Researcher: A binder at this site on LptC, a lipopolysaccharide export protein from Gammaproteobacteria, faces two kinds of chemistry: the polar backbone of a strand edge, and the hydrophobic side chains beside it.

The target sequence is: MSKRRWIGLLLIAVAALSWWLQRSAEPASQQVFEQMQHEPDYYMDEFELTSFNLAGKPAHKLYADNMKHYAHDGSVELERPHLVVFRDEDEFWDIRAESGRVLNGGETVLLQGEVIILRITSTSAEALQIYTSDLTVHPHVKYVETAAAVKIKDERGVTTAIGMRADLRQRRVALLSEVRGTYEPQSH

The starting minibinder is: GKRYYIVIVEKDGEPVGLSPPIEEEVKRALDTVEIFRNVLGFKNFVELRFKDKDGKFPFRIFIFED

Computed backbone of the complex, before any changes:
Amino acid sequence: MSKRRWIGLLLIAVAALSWWLQRSAEPASQQVFEQMQHEPDYYMDEFELTSFNLAGKPAHKLYADNMKHYAHDGSVELERPHLVVFRDEDEFWDIRAESGRVLNGGETVLLQGEVIILRITSTSAEALQIYTSDLTVHPHVKYVETAAAVKIKDERGVTTAIGMRADLRQRRVALLSEVRGTYEPQSH
Amino acid sequence: GKRYYIVIVEKDGEPVGLSPPIEEEVKRALDTVEIFRNVLGFKNFVELRFKDKDGKFPFRIFIFED
Repeated sequence: MSKRRWIGLLLIAVAALSWWLQRSAEPASQQVFEQMQHEPDYYMDEFELTSFNLAGKPAHKLYADNMKHYAHDGSVELERPHLVVFRDEDEFWDIRAESGRVLNGGETVLLQGEVIILRITSTSAEALQIYTSDLTVHPHVKYVETAAAVKIKDERGVTTAIGMRADLRQRRVALLSEVRGTYEPQSH
Repeated sequence: GKRYYIVIVEKDGEPVGLSPPIEEEVKRALDTVEIFRNVLGFKNFVELRFKDKDGKFPFRIFIFED
């Protein structure tokens, strides 16, 4: 009996199985319910989505380091989202945030943390830089808003404000309060 | 018009047939594309790429809509 290494191996296997089962033996119903509320049902790493126009050229490129989908509310979380929107051959918009959340099947998008929006063109006169945080986007009505500080830089100067609302259909931007501008005329 | 999907799946740069694990990934990819179609408003075709839990780009998905 003392040379029964098979009994020793069996006891080790039973202990390992018991320990493995004990790790997973938390109250299953409550544990599963809590995990379903707080855990993604799927995720995608190094997420890339490219849409194309009828000419076969890119129209949108969306990148994220990680995308998580949550079954309980149908939401999507993005880590470091980066969107490029191509407008013409020589114009595109570059939008970045620290994180993003897509709610209600795409009716509301939250861009969280530092948000940087760049308009890139062939001429610097049409270039635009917008720095803000915690931006709310309503894609279906083409409406964008934030209550946070906003800094807008263009060729002519810098404008700051607290809060912004933008109606992209009407191409109107309202700066809500504490609007300040610094203007330096370009002589060249 | 009706919405039709033509799905072409590539794994590691090669076209592949559908099998149960790939069918699940294609379903998740289609659900994801629909969410971002609602955000971005694209109507034509899209390419989706991502790495799975094994750290690889298991496939590209091309989806066409009418």

How do they meet?

Modeller: Every structure and binding outcome here is computed; none is measured. The binder's second strand pairs with the target's strand from D45 to F52. Its first helix lays T32, I35, F36, V39 and L40 against the neighboring sheet, and F42 sits in the connecting loop.

Researcher: Taking the start as the current lead, what does R28G+F50Y do?

Modeller: The predicted effect is negative. In the helix, glycine keeps the backbone hydrogen bond to target Y42 but gives up arginine's packing there, and may loosen the helix too. In the strand, tyrosine rests on target M44 as phenylalanine does. Binder N44 also loses its hydrogen bond to the target's F52 backbone.

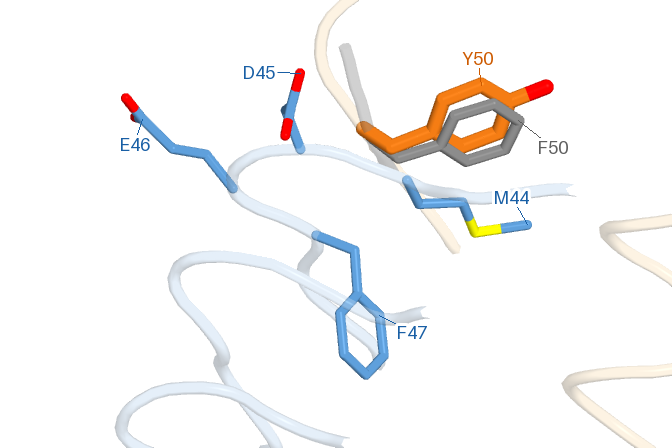
F50Y beside target M44 and F47, with the old side chain gray, the new one orange and target residues blue. Dashes in these pictures mark polar contacts in a single prediction; the discussion ignores those that don't recur across predictions.

Researcher: And L40F+F50L+D52N?

Modeller: Predicted affinity falls. The larger ring at 40 keeps target H60 and L83 and reaches L62, L50 still meets M44, and position 52 stays unengaged. However, binder R49 loses its salt bridge to target E48, K51 its backbone pairing with D45, and L48 its packing on M44, suggesting a disturbed strand.

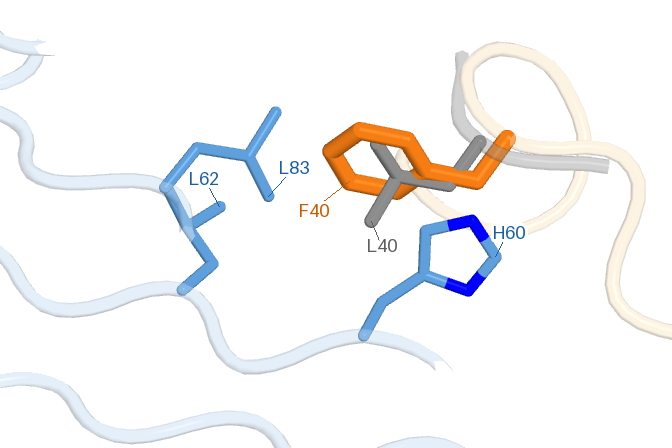
L40F among target H60, L62 and L83.

Researcher: How does V39A+L48Y fare?

Modeller: It is computed to be strongly unfavorable. Alanine retains target G106 but falls short of V109, while tyrosine retains M44 and F47 but leaves L49. Binder T32 and F36 lose contact with M44 and V102, respectively. The hydrophobic fit probably suffers on both helix and strand.

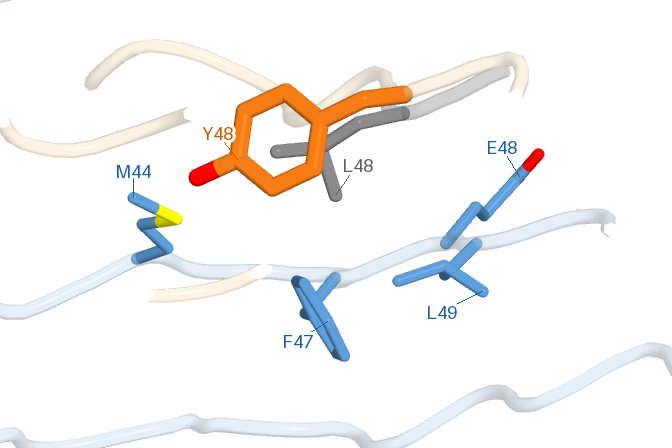
L48Y near target M44, F47 and L49.

Researcher: What about F42K+V46D?

Modeller: Predicted affinity is essentially unchanged, so the starting design stays. Lysine abandons phenylalanine's packing on target L49 and S51, and binder N44 loses its hydrogen bond. In exchange, D46 adds a hydrogen bond to S51, and binder K43 settles against target S51, A59 and H60. Gains and losses may cancel.

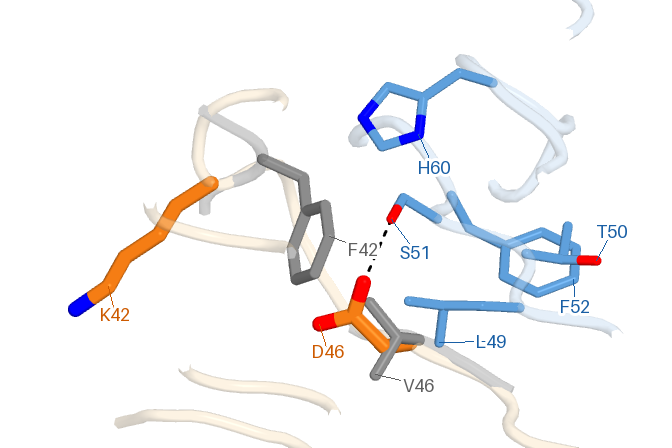
V46D and F42K near target L49, S51 and H60.

Researcher: Where does A29I+F50I land?

Modeller: It is far inferior by the score. Isoleucine at helix position 29 packs on target M44, which alanine only grazes, and I50 touches it too. But binder L48 loses M44, and F36 loses V76 and V102. Crowding around the methionine may lever the helix away.

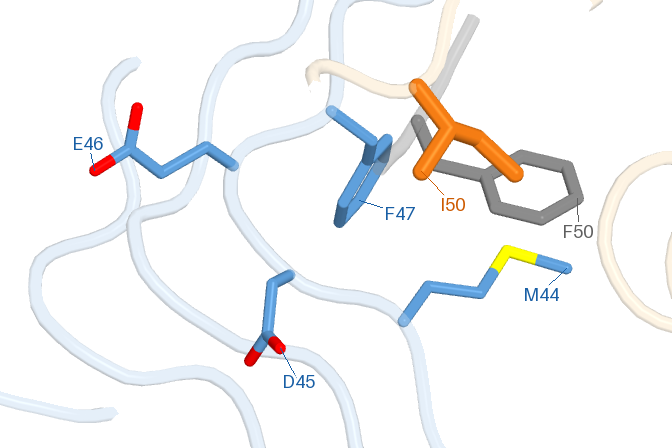
F50I beside target M44 and F47.

Researcher: What happens with T32N+V39Q+K51E?

Modeller: Predicted affinity falls sharply, and the complex cannot be placed reliably. In the current lead, T32 hydrogen-bonds to target Y42 and packs on M44, F47 and M67; V39 covers G106 and V109; K51 forms a salt bridge with E46. Polar amides on hydrophobic surface and an acid facing an acid are all plausible causes.

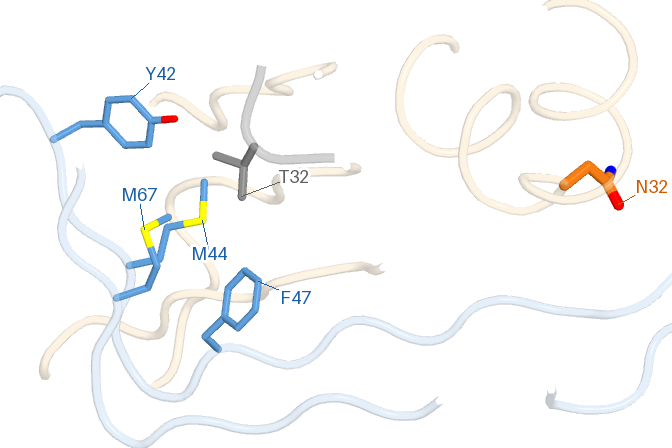
T32N near target Y42, M44, F47 and M67, with the mutant laid onto the earlier design's pose.

Researcher: And V46N+F50L?

Modeller: This pair is computed to be unfavorable. Asparagine trades valine's packing on target S51 for glancing contact with F52 and N53. Leucine extends from M44 to F47 and L49, and binder F42 gains H60. Yet the R49 salt bridge, K51 backbone pairing and L48 contact with M44 disappear, as in the earlier F50L mutant. Extra packing apparently cannot compensate.

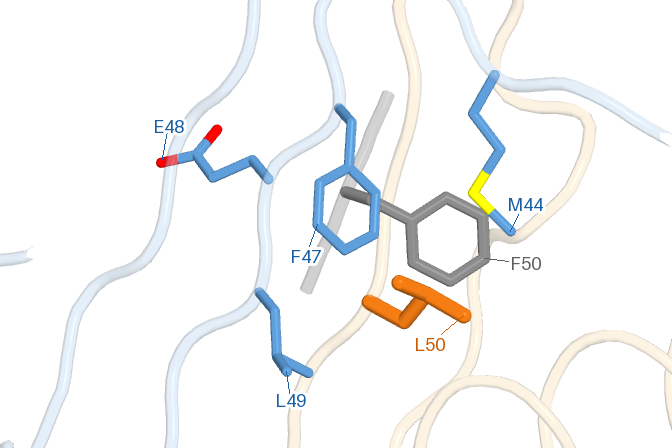
F50L near target M44, F47 and L49, with the old binder laid onto the new pose.

Researcher: What comes of I35L+F36R+K51R?

Modeller: The predicted effect is strongly negative, with no trustworthy binding geometry. Binder F36 ordinarily nests among target F47, L49, L62, V76, L78 and V102, with I35 alongside on V76 and V102. Burying arginine's charge there is the likeliest problem, although the milder changes to I35 and to K51, the partner of target E46, could contribute.

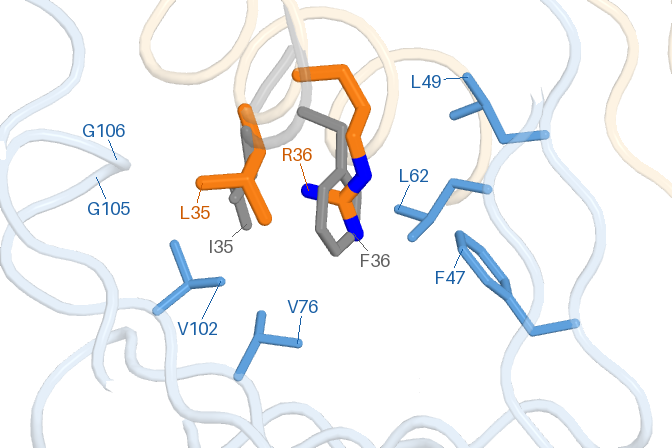
F36R and I35L near target F47, L62, V76 and V102, with the mutant laid onto the earlier design's pose.

Researcher: How about F42Y+F50L+K51D?

Modeller: By the score, it is inferior. Tyrosine preserves the packing on target L49 and S51, and leucine that on M44. Aspartate, though, loses lysine's salt bridge to E46 and backbone pairing with D45, and may be repelled by both acids. Binder K56 gains a hydrogen bond to E46's backbone, seemingly too little in return.

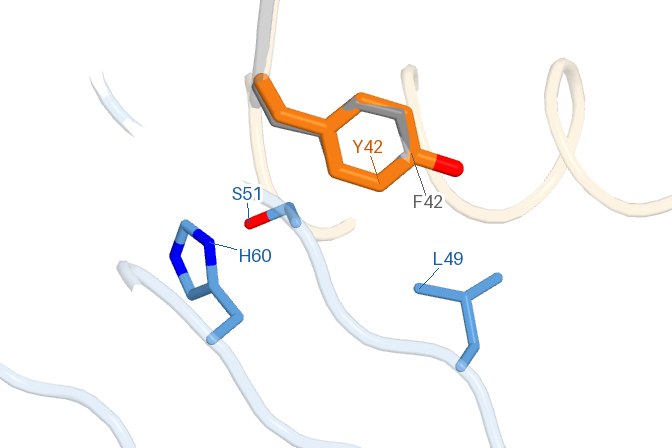
F42Y beside target L49, S51 and H60.

Researcher: What does F50Y+K53E give?

Modeller: Predicted affinity rises, and this mutant becomes the current lead. Position 50 packs on target M44 before and after, and loop position 53 merely brushes Y43 either way, so the contacts do not explain the gain. Since F50Y also appears in the losing R28G mutant, its effect may depend on its companion.

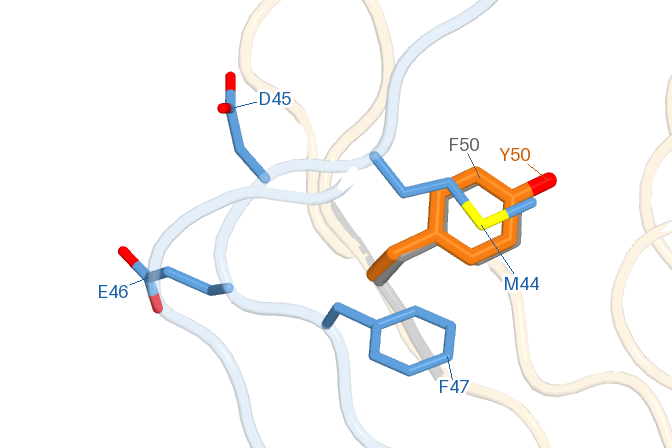
F50Y near target M44, D45, E46 and F47.

Researcher: On that background, what about I35F+F36V+K51F?

Modeller: It is computed to be highly unfavorable, and no dependable pose emerges. Valine probably underfills the hydrophobic hollow that F36 occupies, while a ring at 35 may crowd target V76 and V102. Phenylalanine at 51 cannot form the salt bridge to E46. Their shares are unresolved.

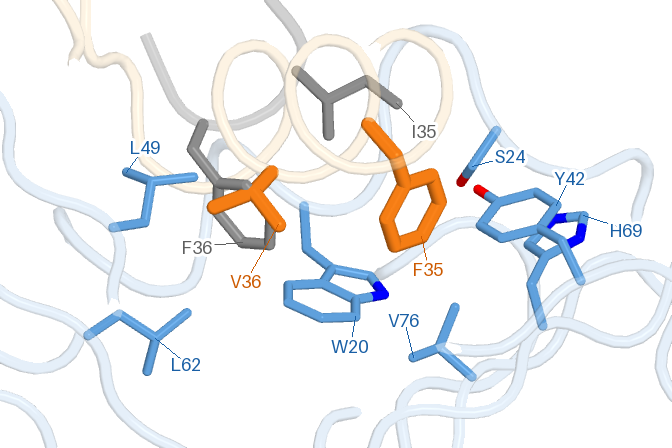
F36V and I35F, shown with target residues including Y42, L49, L62 and V76.

Researcher: And N44H+D52N?

Modeller: The predicted effect is positive, so both changes join the current lead. In the loop, histidine keeps target L54 but drops the hydrogen bond to F52's backbone. N52 packs on target Y43, where aspartate makes no lasting contact. Binder V46 gains L49, while L48 loses M44 and K51 packs less on E46. Shedding a charge near this acidic strand may help, but D52N also occurs in an earlier losing mutant and is never isolated.

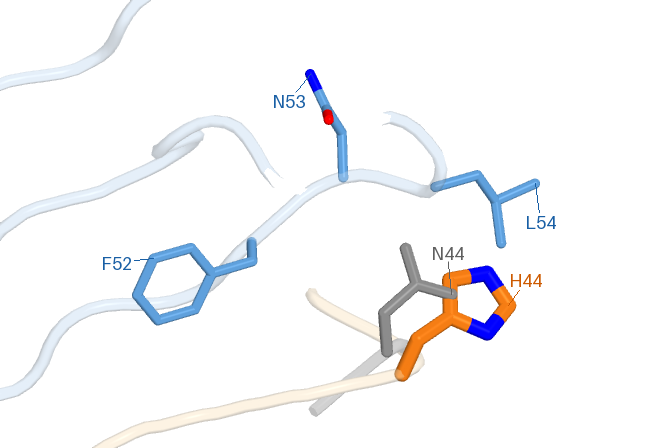
N44H beside target F52, N53 and L54.

Researcher: How does A29L+V39S+F42I compare?

Modeller: Predicted affinity falls steeply. L29 packs on target M44, S39 hydrogen-bonds to G106's backbone but loses V109, and I42 keeps S51 but loses L49. Binder K51 and F57 gain E46, while N52 leaves Y43. As with A29I, F36 parts from V76 and V102, suggesting that bulk at 29 displaces the helix.

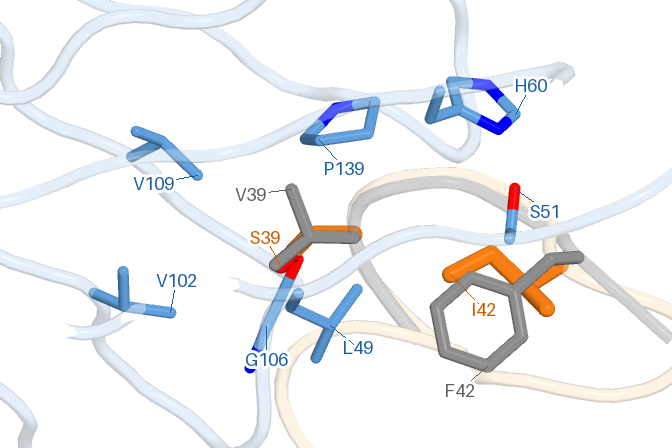
V39S and F42I near target L49, S51, G106 and V109.

Researcher: What of F42L+N52T+E53P?

Modeller: The mutant is markedly inferior by the score. Leucine keeps target S51 but exchanges L49 for H60, and threonine loses asparagine's packing on Y43. In the current lead, E53 makes a backbone hydrogen bond to Y43, which disappears with proline, a residue lacking an amide hydrogen. Releasing this end of the strand may be the main cost.

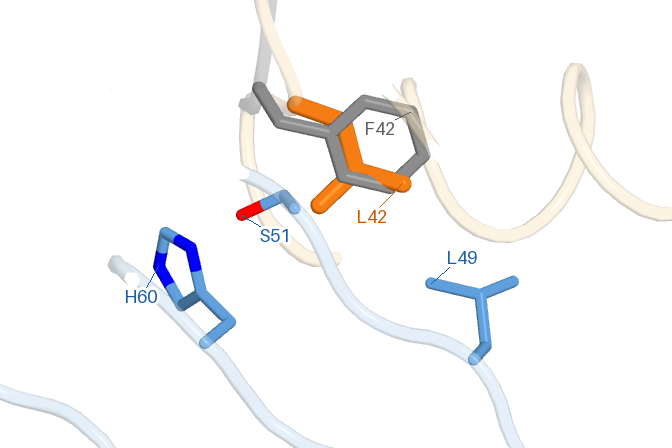
F42L among target L49, S51 and H60.

Researcher: And D31E+F42Y?

Modeller: The predicted effect is negative. In the helix, glutamate skims target Y42, as aspartate does, and also H69. Tyrosine keeps L49 and S51, and binder K51 regains packing on E46. Nothing in those contacts accounts for the decline.

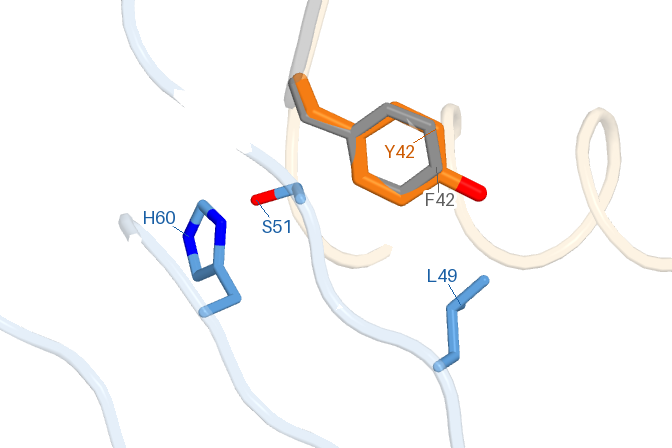
F42Y near target L49, S51 and H60.

Researcher: What does Y50F+E53K do?

Modeller: Predicted affinity falls a long way. This reverses the pair adopted earlier. Phenylalanine still meets target M44, and binder L48 and K51 recover packing on M44 and E46. However, K53 loses the backbone hydrogen bond to Y43, and N52 leaves that ring too. Y50 and E53 together seem to support the strand's end.

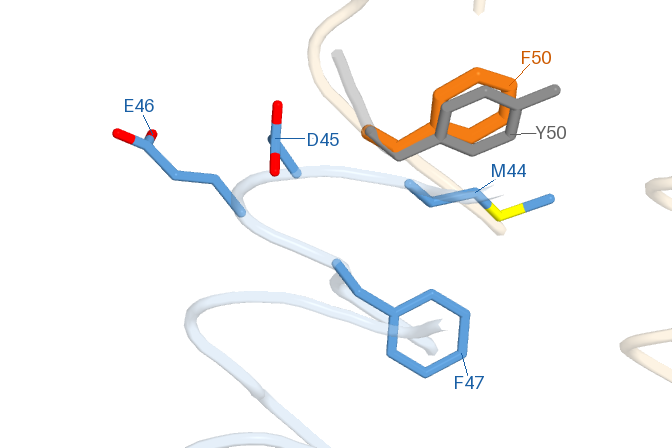
Y50F beside target M44, D45, E46 and F47.

Researcher: How does E23K+F45L+P58L fare?

Modeller: It is superior by the score and becomes the current lead. L45 keeps phenylalanine's backbone pairing and packing with target F52. Positions 23, in the helix, and 58, in the third strand, make no persistent target contact before or after. Binder H44 gains N53, and K51 packs on E46 again. The benefit may be indirect, through the binder's fold, and no single change can claim it.

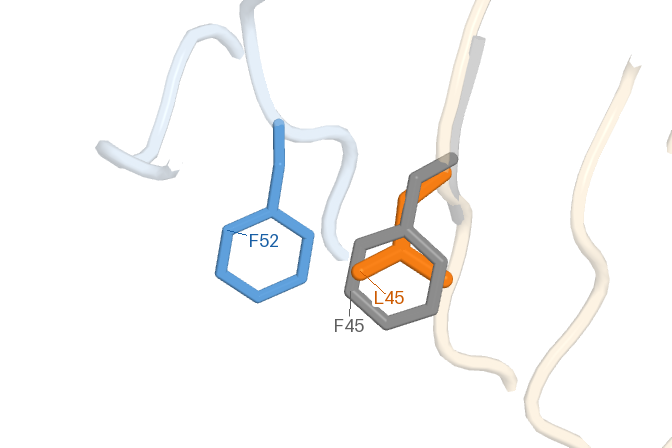
F45L against target F52.

Researcher: Which design is best overall?

Modeller: That one, which carries E23K+N44H+F45L+F50Y+D52N+K53E+P58L. Its predicted affinity is far above the start's, and its modelled interface is confident.

The final sequence is: GKRYYIVIVEKDGEPVGLSPPIKEEVKRALDTVEIFRNVLGFKHLVELRYKNEDGKFLFRIFIFED

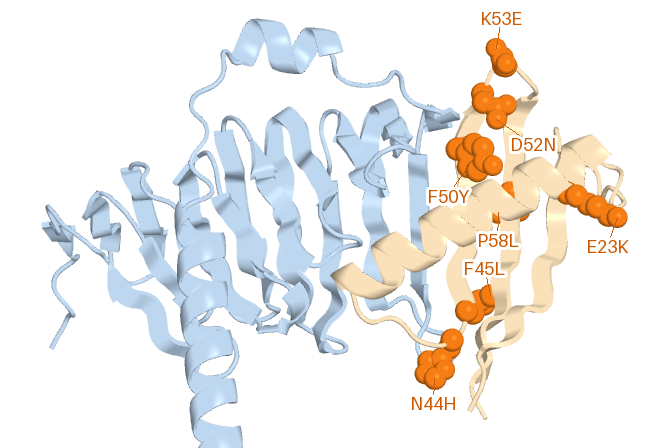
The final complex, with the target pale blue, the binder pale orange and side chains that differ from the start as orange spheres.

Researcher: So what does this target want from a binder?

Modeller: The predictions favor a closely fitted helix beside a paired strand, though changes come in groups, so individual preferences are inferences. On the binder's helix, they favor aromatic F36 in the hydrophobic hollow, aliphatic I35, V39 and L40 around it, T32 and R28 against target Y42, and a small residue at 29.

On the strand, they favor backbone pairing through 45, 47, 49 and 51, leucine at 48, and lysine at 51 opposite target E46. Y50 with E53, and H44 with N52, are favored as pairs, with N52 and E53 holding target Y43. Leucine serves at 45, and the polar combination F42K+V46D is tolerated.

The predictions argue against charge or a small side chain at 36, small or polar residues at 39, bulk at 29, aliphatic residues at 50, acids at 51 and proline at 53. A new contact is a poor bargain when the helix packing or strand pairing gives way.